# Side-chain replacements in a nanobody against a DUF4286 family protein

The target was a DUF4286 family protein from Ignavibacteriota.

Target sequence: MIRYNVSVSVPQDLVGEWESWMREKHIADVVATGKFISAQLWRVLEPESADSVQFSVEYTAENLAEYEEYRAKYAPALQADHTTIFGTRVTASRRVLSEIQQW

Starting nanobody, numbered sequentially along the chain: QVQLQESGGGLVQAGGSLRLSCAASGTIDSNWIFGWYRQAPGKERELVAGILTDRLTNYADSVKSRFTISRDNAKNTVYLQMNSLKPEDTAVYYCAARRLGRGYEFYWGQGTQVTVSS

Here is the predicted structure of the unmutated complex.
Amino acid sequence: MIRYNVSVSVPQDLVGEWESWMREKHIADVVATGKFISAQLWRVLEPESADSVQFSVEYTAENLAEYEEYRAKYAPALQADHTTIFGTRVTASRRVLSEIQQW
Amino acid sequence: QVQLQESGGGLVQAGGSLRLSCAASGTIDSNWIFGWYRQAPGKERELVAGILTDRLTNYADSVKSRFTISRDNAKNTVYLQMNSLKPEDTAVYYCAARRLGRGYEFYWGQGTQVTVSS
């Protein structure tokens, strides 16, 4: 299993609209590519930030090849959607993880 | 499929105003993202403003508070109101659009020239 993690920092004044867009539109569009078998949206409780809320978006791909196809074919448009709407006020960083073991 | 046509460009003195329009050939709704981009000679095309809804807009720092993006879904049109224009705003302005949940490429207009003289 491959985990694609998007860590997002959202200013307080945009949280409601960002969260609604993620839940109602964007995550569904990412899953609709067929490259991920599941997605989860998490609010980060610790550490806290005074002027922003941290979120974690967790996509699960069956294998690395599925993730690589997502990155090559679909990610440019889907990331551009986010940038066009939110610009640089909402920042994101990304990690790709390979599962070692589940308990 | 959408075709985009920009209008409203022209020559204006610094400090002046222009309103750009982008007419879309099909019905637009809340599933359409629109952006205005600009490209000055010898420079890369850059995002100027983006809109999904009246409450979800975004602006480049260089135009914030001077430019306002808006949309009228009944008229299938997106606008860029440009106030307090500076010579640095001189560029070809392009409208771009993408429908969420369909396809993975943006549609582009042909562009309209804006020239700001000092």

All structures and effects on binding described here were computed by a predictive model, and none was measured.

## Round 1: L100I

Leu100, in the binder's CDR3 loop, lay against target Asp81 and was replaced by its isomer isoleucine. The replacement was predicted to be neutral and was not kept. Ile100 only grazed target Trp21, Lys25 and Asp29, and binder Tyr104 lost its contact with target Ala77, suggesting that the packing given up mattered little.

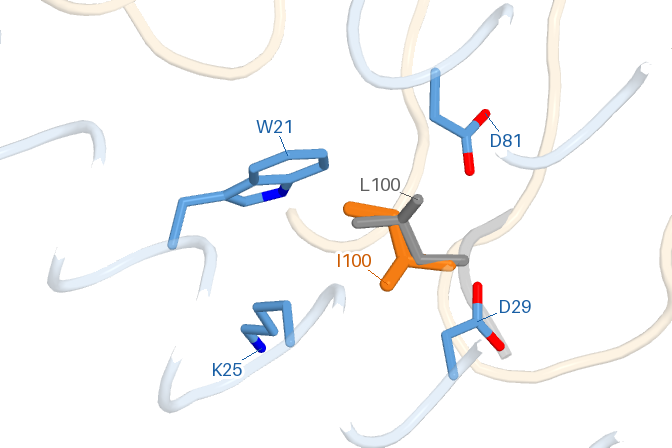
L100I, with the old side chain in gray, the new one in orange and target Trp21, Lys25, Asp29 and Asp81 in blue. Each close-up shows one of several predicted models, with close polar atoms joined by dashes; the description keeps to bonds found in a majority of the models.

## Round 2: G50F/T57S

Two CDR2 residues changed together: Gly50, which just reached target Thr84, and Thr57, which brushed target Ile85 and Arg89. The pair ranked far worse than the starting design, and the model could not dock the variant with confidence. A phenyl ring may not have fitted where glycine had been, but its effect was not separated from the serine's.

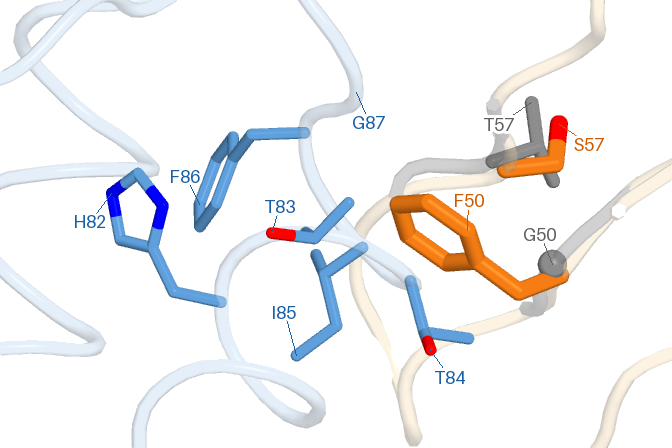
G50F/T57S laid onto the earlier pose, beside target residues His82 to Gly87.

## Round 3: R98F

Phenylalanine replaced Arg98 of CDR3, which had rested on target Ala77 and formed a salt bridge with target Asp81. This was expected to reduce affinity sharply. No reliable complex emerged, probably because an uncharged ring could not take over the pairing with the carboxylate.

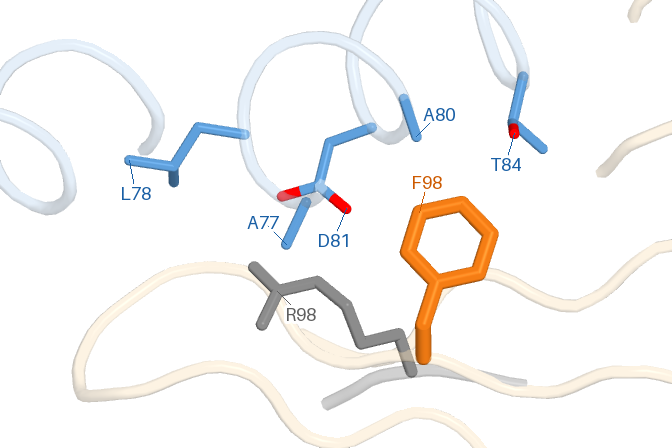
R98F superimposed on the earlier pose, near target Ala77, Ala80 and Asp81.

## Round 4: I33N

Ile33 of CDR1, nestled against target Asp81, Thr84 and Ile85, became asparagine. The variant scored far below the starting design and had no convincing placement on the target. Asparagine's amide is costly to remove from water, and it probably made a poor substitute for a hydrocarbon beside target Ile85.

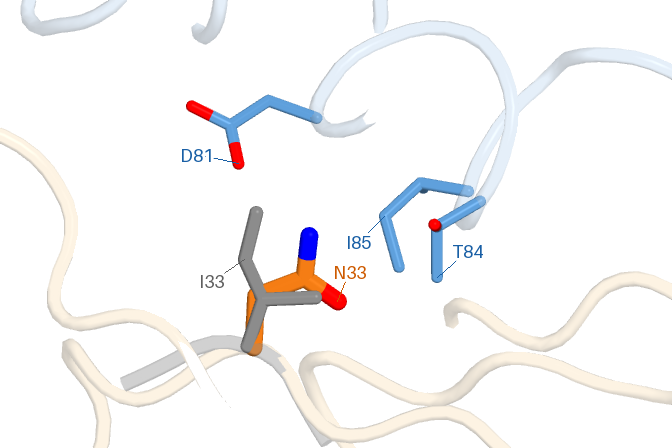
I33N with target Asp81, Thr84 and Ile85.

## Round 5: F34Y

This replacement added a hydroxyl to Phe34, a CDR1 residue in only marginal contact with target Thr84. The design came out behind in the prediction, with its binding mode uncertain. Target contacts did not explain the loss. This position usually points into a nanobody's core, where a polar group may have been unwelcome.

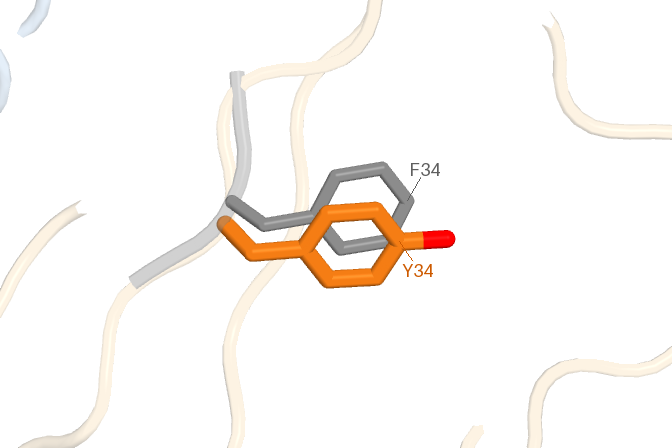
F34Y, with no target residue close enough to be drawn.

## Round 6: N58D

Asn58 of CDR2 hydrogen-bonded to the backbone of target Thr83 and Thr84 and lay against target Ile85 and Phe86. Its replacement by aspartate was predicted to be strongly deleterious, and no trustworthy pose was found. Aspartate has nearly the same shape but carries a charge and lacks the amide's hydrogen-bond donor, so it probably could not satisfy the backbone carbonyls near the end of the target helix.

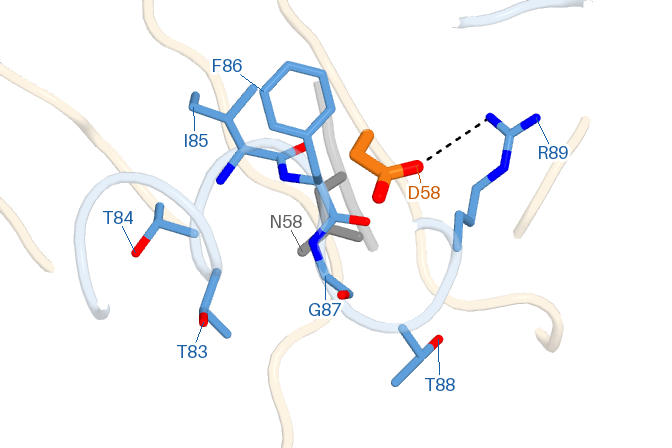
N58D beside target residues Thr83 to Arg89.

## Round 7: F34L/G50I

Binder Phe34 and Gly50, both at the fringe of target Thr84, became leucine and isoleucine. The variant ranked far worse than the starting design, which remained the running best. Its position on the target was unresolved. As in round 2, bulk at position 50 was a plausible cause, although the loss of the Phe34 ring could also have been responsible.

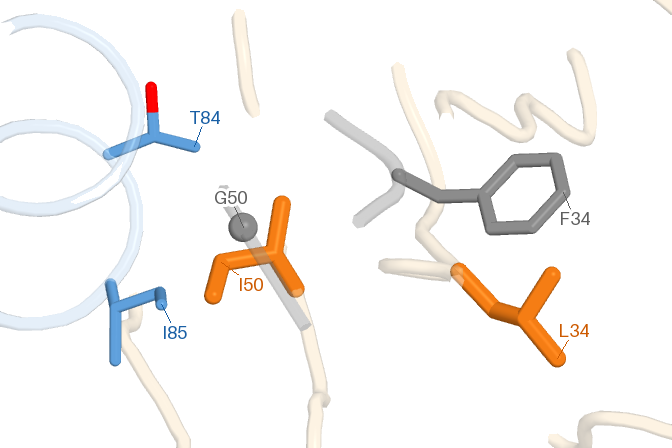
F34L/G50I with target Thr84 and Ile85.

## Round 8: L52F

Leu52 of CDR2, which touched target Ile85, was exchanged for phenylalanine. The replacement was expected to enhance affinity, and this design became the running best.

Phe52 kept the Ile85 contact and extended to target Trp21 and Lys25. Elsewhere in the binder, framework Tyr37 gained a hydrogen bond to target Thr84, framework Leu47 settled on target Thr83 and Leu100 met target Lys25, while Tyr104 left target Ala77. The benefit probably came from bridging two helical stretches of the target, perhaps helped by the closer seating of the framework.

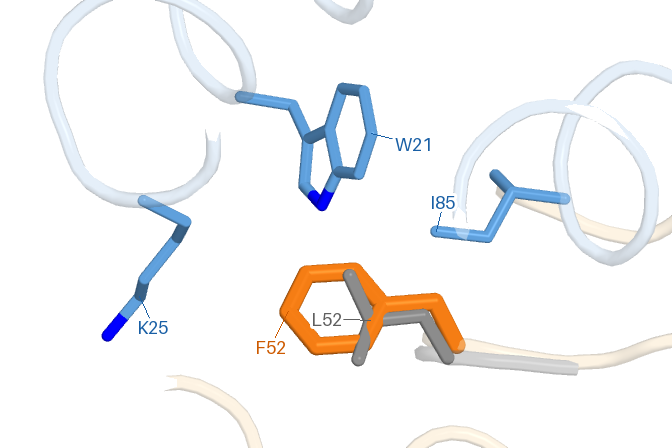
L52F with target Trp21, Lys25 and Ile85.

## Round 9: R55D

In the running best, Arg55 of CDR2 lay along target Glu17 and formed a salt bridge with it. With aspartate in its place, the design scored far below the running best and could not be placed reliably. Reversing the charge presumably turned an attraction into a repulsion between carboxylates.

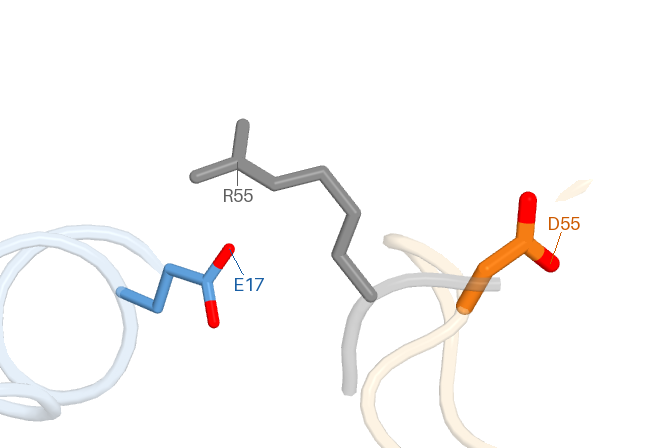
R55D laid onto the earlier pose, with target Glu17.

## Round 10: L56S

Serine replaced Leu56, a CDR2 residue that covered target Glu17, Ile85 and Phe86. The variant came out far behind in the prediction, without a well-defined complex. A small polar side chain probably could not fill the largely nonpolar site that leucine had occupied.

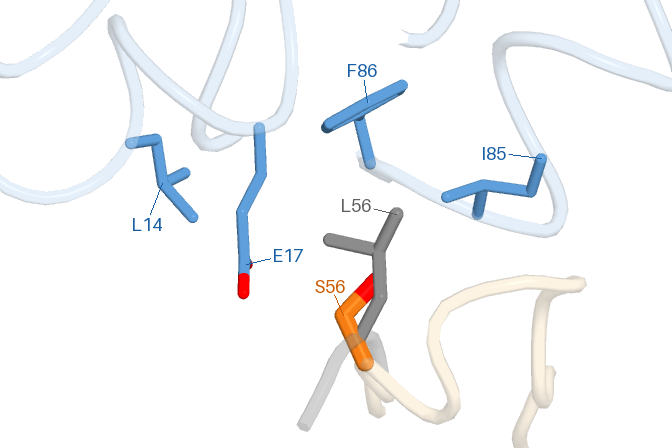
L56S superimposed on the earlier pose, with target Leu14, Glu17, Ile85 and Phe86.

## Round 11: R98Q

Binder Arg98, which by now formed salt bridges with both Asp29 and Asp81 of the target, was changed to glutamine. The replacement was predicted to be highly deleterious and left the docking in doubt. Together with R98F, this suggested that the site needed arginine's charge and reach, for which neither a ring nor a neutral hydrogen-bond donor could stand in.

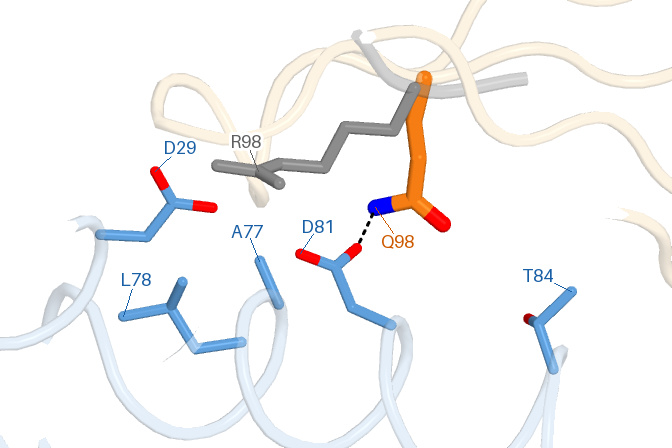
R98Q with target Asp29, Ala77, Leu78, Asp81 and Thr84.

## Round 12: N58L

Leucine was tried in place of binder Asn58, which still bonded to the backbone of target Thr83 and Thr84 and touched target Ile85 and Phe86. The design ranked far worse than the running best, and the model settled on no credible arrangement. Neither leucine nor aspartate offers a side-chain hydrogen-bond donor, which strengthened the inference that bonding to the target backbone was what mattered here.

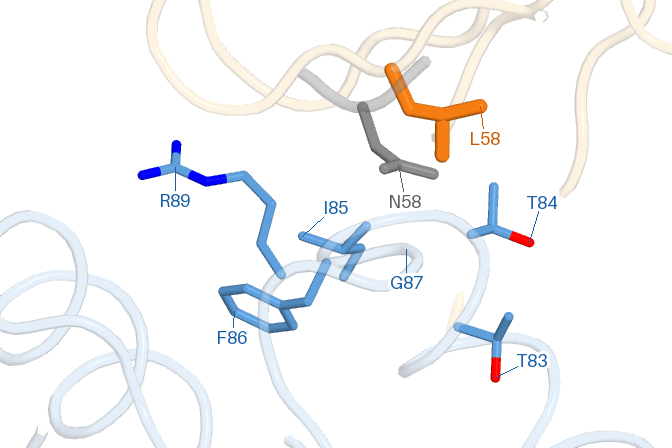
N58L near target Thr83, Thr84, Ile85 and Phe86.

## Round 13: F52Q

Binder Phe52, spanning target Trp21, Lys25 and Ile85, became glutamine. The two designs came out about level in the prediction, and phenylalanine was retained. Gln52 still touched target Ile85 and made a hydrogen bond to target Trp21. An aromatic ring therefore seemed optional: what both residues offered over leucine was contact with Trp21, by packing or by hydrogen bonding.

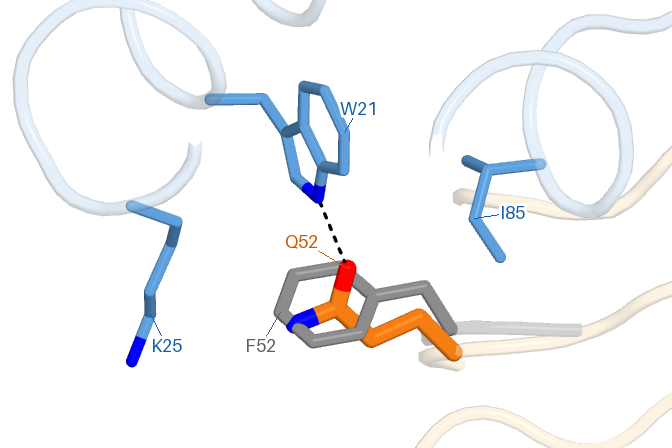
F52Q with target Trp21, Lys25 and Ile85.

## Round 14: F106W

Phe106 of CDR3 rested on target Ala77 and Ala80 and was enlarged to tryptophan. The variant scored above the running best and took its place, now carrying L52F/F106W.

Trp106 kept the alanine contacts, spread onto target Asp81 and Thr84, and showed hydrogen bonding to the Ala77 backbone and to Asp81. Binder Asn58 lost its bond to the backbone of target Thr83. Alanines leave a helix face open to a broad ring, and the indole probably suited this one by also bringing an NH to nearby acceptors.

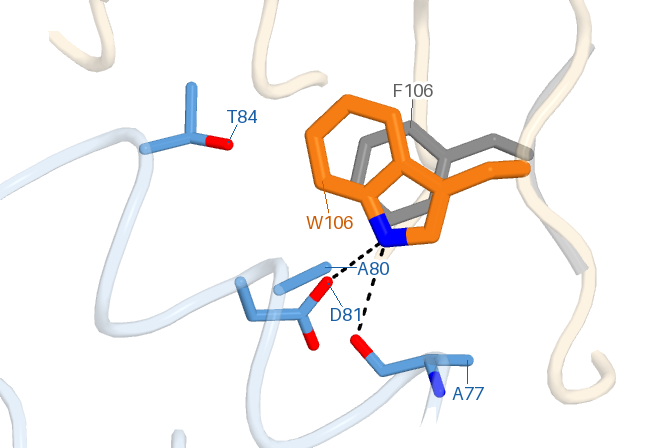
F106W with target Ala77, Ala80, Asp81 and Thr84.

## Round 15: T57V

Binder Thr57, in glancing contact with target Ile85 and Arg89, was replaced by the similarly shaped valine. Affinity was expected to stay about the same, and the running best stood. Val57 merely skimmed target Ile85, so the threonine hydroxyl appeared to contribute little.

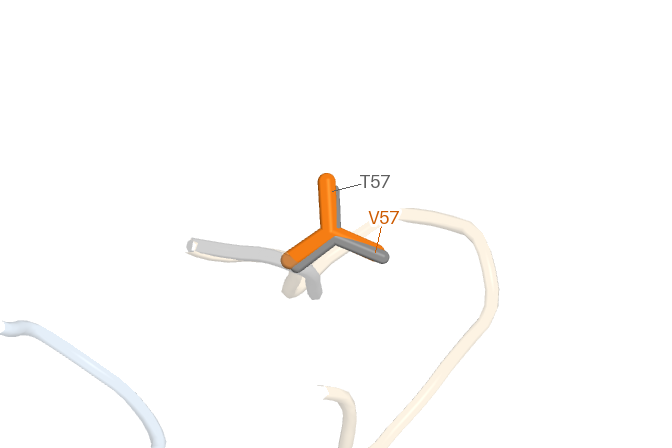
T57V, with no target residue near enough to be shown.

## Round 16: L56H

Histidine took the place of binder Leu56 over target Glu17, Ile85 and Phe86. This was expected to reduce affinity greatly. His56 held on to Ile85 alone. Since serine and the much larger histidine had both fared badly, the site seemed to call for leucine's nonpolar character and shape as well as its volume.

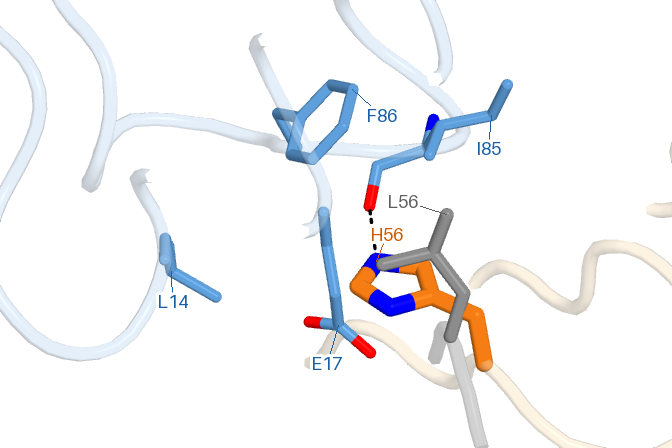
L56H with target Leu14, Glu17, Ile85 and Phe86.

## Round 17: Y104D

Tyr104 of CDR3 hydrogen-bonded to the backbone of target Asp29 and Thr33 and fitted among those residues and target Tyr74 and Leu78. With aspartate there, the design ranked worse than the running best. Asp104 made no lasting contact with the target, and new packing of binder Arg98 on target Ala77 and binder Arg102 on target Ala32 did not compensate. Aspartate was probably too short for the site and ill matched to the charge of target Asp29.

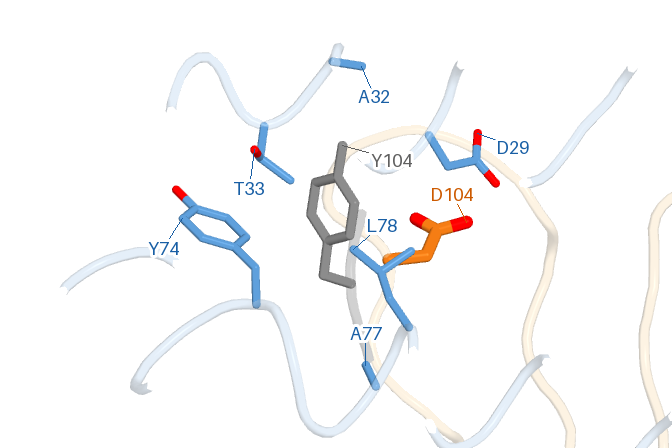
Y104D near target Asp29, Thr33, Tyr74 and Leu78.

## Round 18: T53S/D54E

Thr53 and Asp54 of CDR2, neither in persistent contact with the target, became serine and glutamate. The pair came out ahead in the prediction and was carried into the running best.

The new residues likewise stayed clear of the target. Neighboring binder Arg55 gained packing against target Glu17, while binder Trp106 ceased to pack against target Asp81. A subtle adjustment of the loop may have helped, but the contacts gave no clear explanation, and neither replacement could be credited alone.

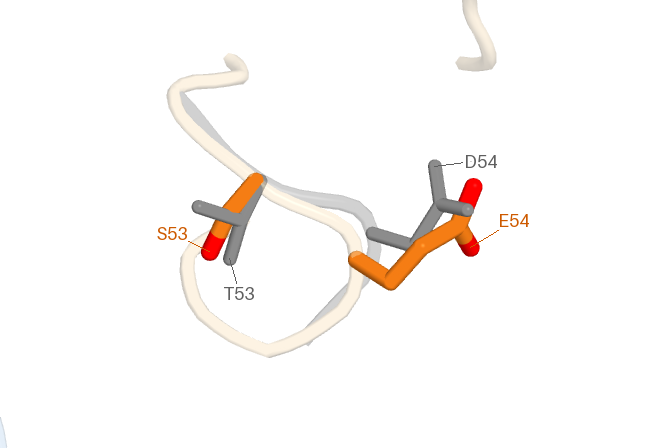
T53S/D54E, with no target residue close enough to be drawn.

## Round 19: I33L/Y104H

Leucine replaced binder Ile33, which touched target Asp81, Thr84 and Ile85. At the same time histidine replaced binder Tyr104, which bonded to the backbone of target Asp29 and Thr33 and lay against target Tyr74 and Leu78. The variant scored far below the running best and was dropped.

Leu33 kept the same partners, whereas His104 retained only target Tyr74. Binder Leu100 and Trp106 gained packing on target Asp81, but binder Phe52 and Arg55 lost theirs on target Lys25 and Glu17, respectively. The missing tyrosine contacts were the likelier cause, although a cost from Leu33 could not be excluded.

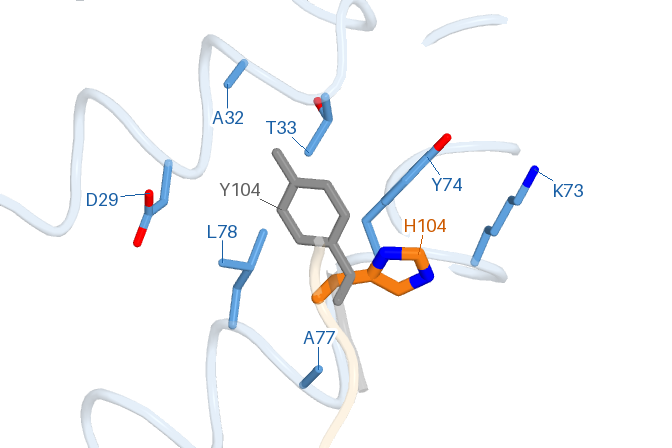
Y104H near target Asp29, Thr33, Tyr74 and Leu78.

## The design carrying L52F/T53S/D54E/F106W

The best design overall was the one from round 18. It ranked far better than the starting nanobody, and its interface was predicted with confidence.

Final sequence: QVQLQESGGGLVQAGGSLRLSCAASGTIDSNWIFGWYRQAPGKERELVAGIFSERLTNYADSVKSRFTISRDNAKNTVYLQMNSLKPEDTAVYYCAARRLGRGYEWYWGQGTQVTVSS

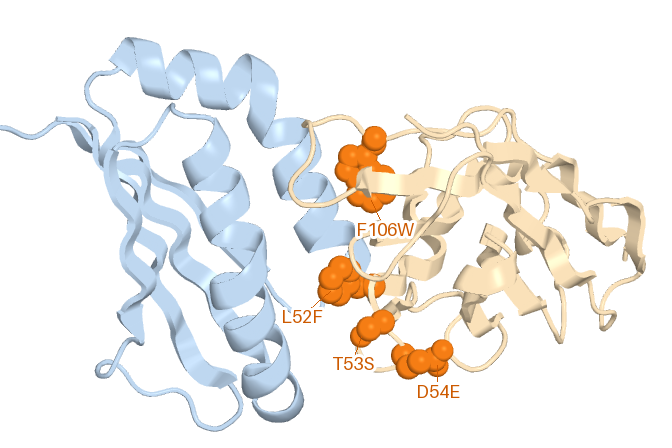
The whole final complex, with the target in pale blue, the binder in pale orange and the side chains of L52F/T53S/D54E/F106W as orange spheres.

## What the predictions favored against this target

On this mostly helical site, the predictions favored nonpolar cover for target Ile85 and Phe86, supplied by binder Leu56 and, at Ile85, by binder Ile33. They also favored positive charge opposite the target's acids, with binder Arg98 between target Asp29 and Asp81 and binder Arg55 at target Glu17. The target backbone was best met by side chains able to donate a hydrogen bond while packing: binder Asn58 at target Thr84, binder Tyr104 at target Asp29 and Thr33, and binder Trp106 at target Ala77.

At binder position 52, the preference was for a residue that reached target Trp21 while touching target Ile85, and phenylalanine and glutamine served about equally. Framework Tyr37 and Leu47 added contacts around target Thr83 and Thr84, while binder Asn31 and the backbone of binder Gly101 bonded to target Lys25 and Asp29, respectively, though none of these binder residues was varied. Binder positions 57 and 100 each tolerated a replacement of similar size.

The predictions disfavored removing either interface arginine, putting polar residues at binder positions 33 or 56, giving up the amide at 58 and shortening Tyr104. They also argued for leaving binder Phe34 and Gly50 alone despite their slight contact with the target, although the evidence for Gly50 came only from paired replacements.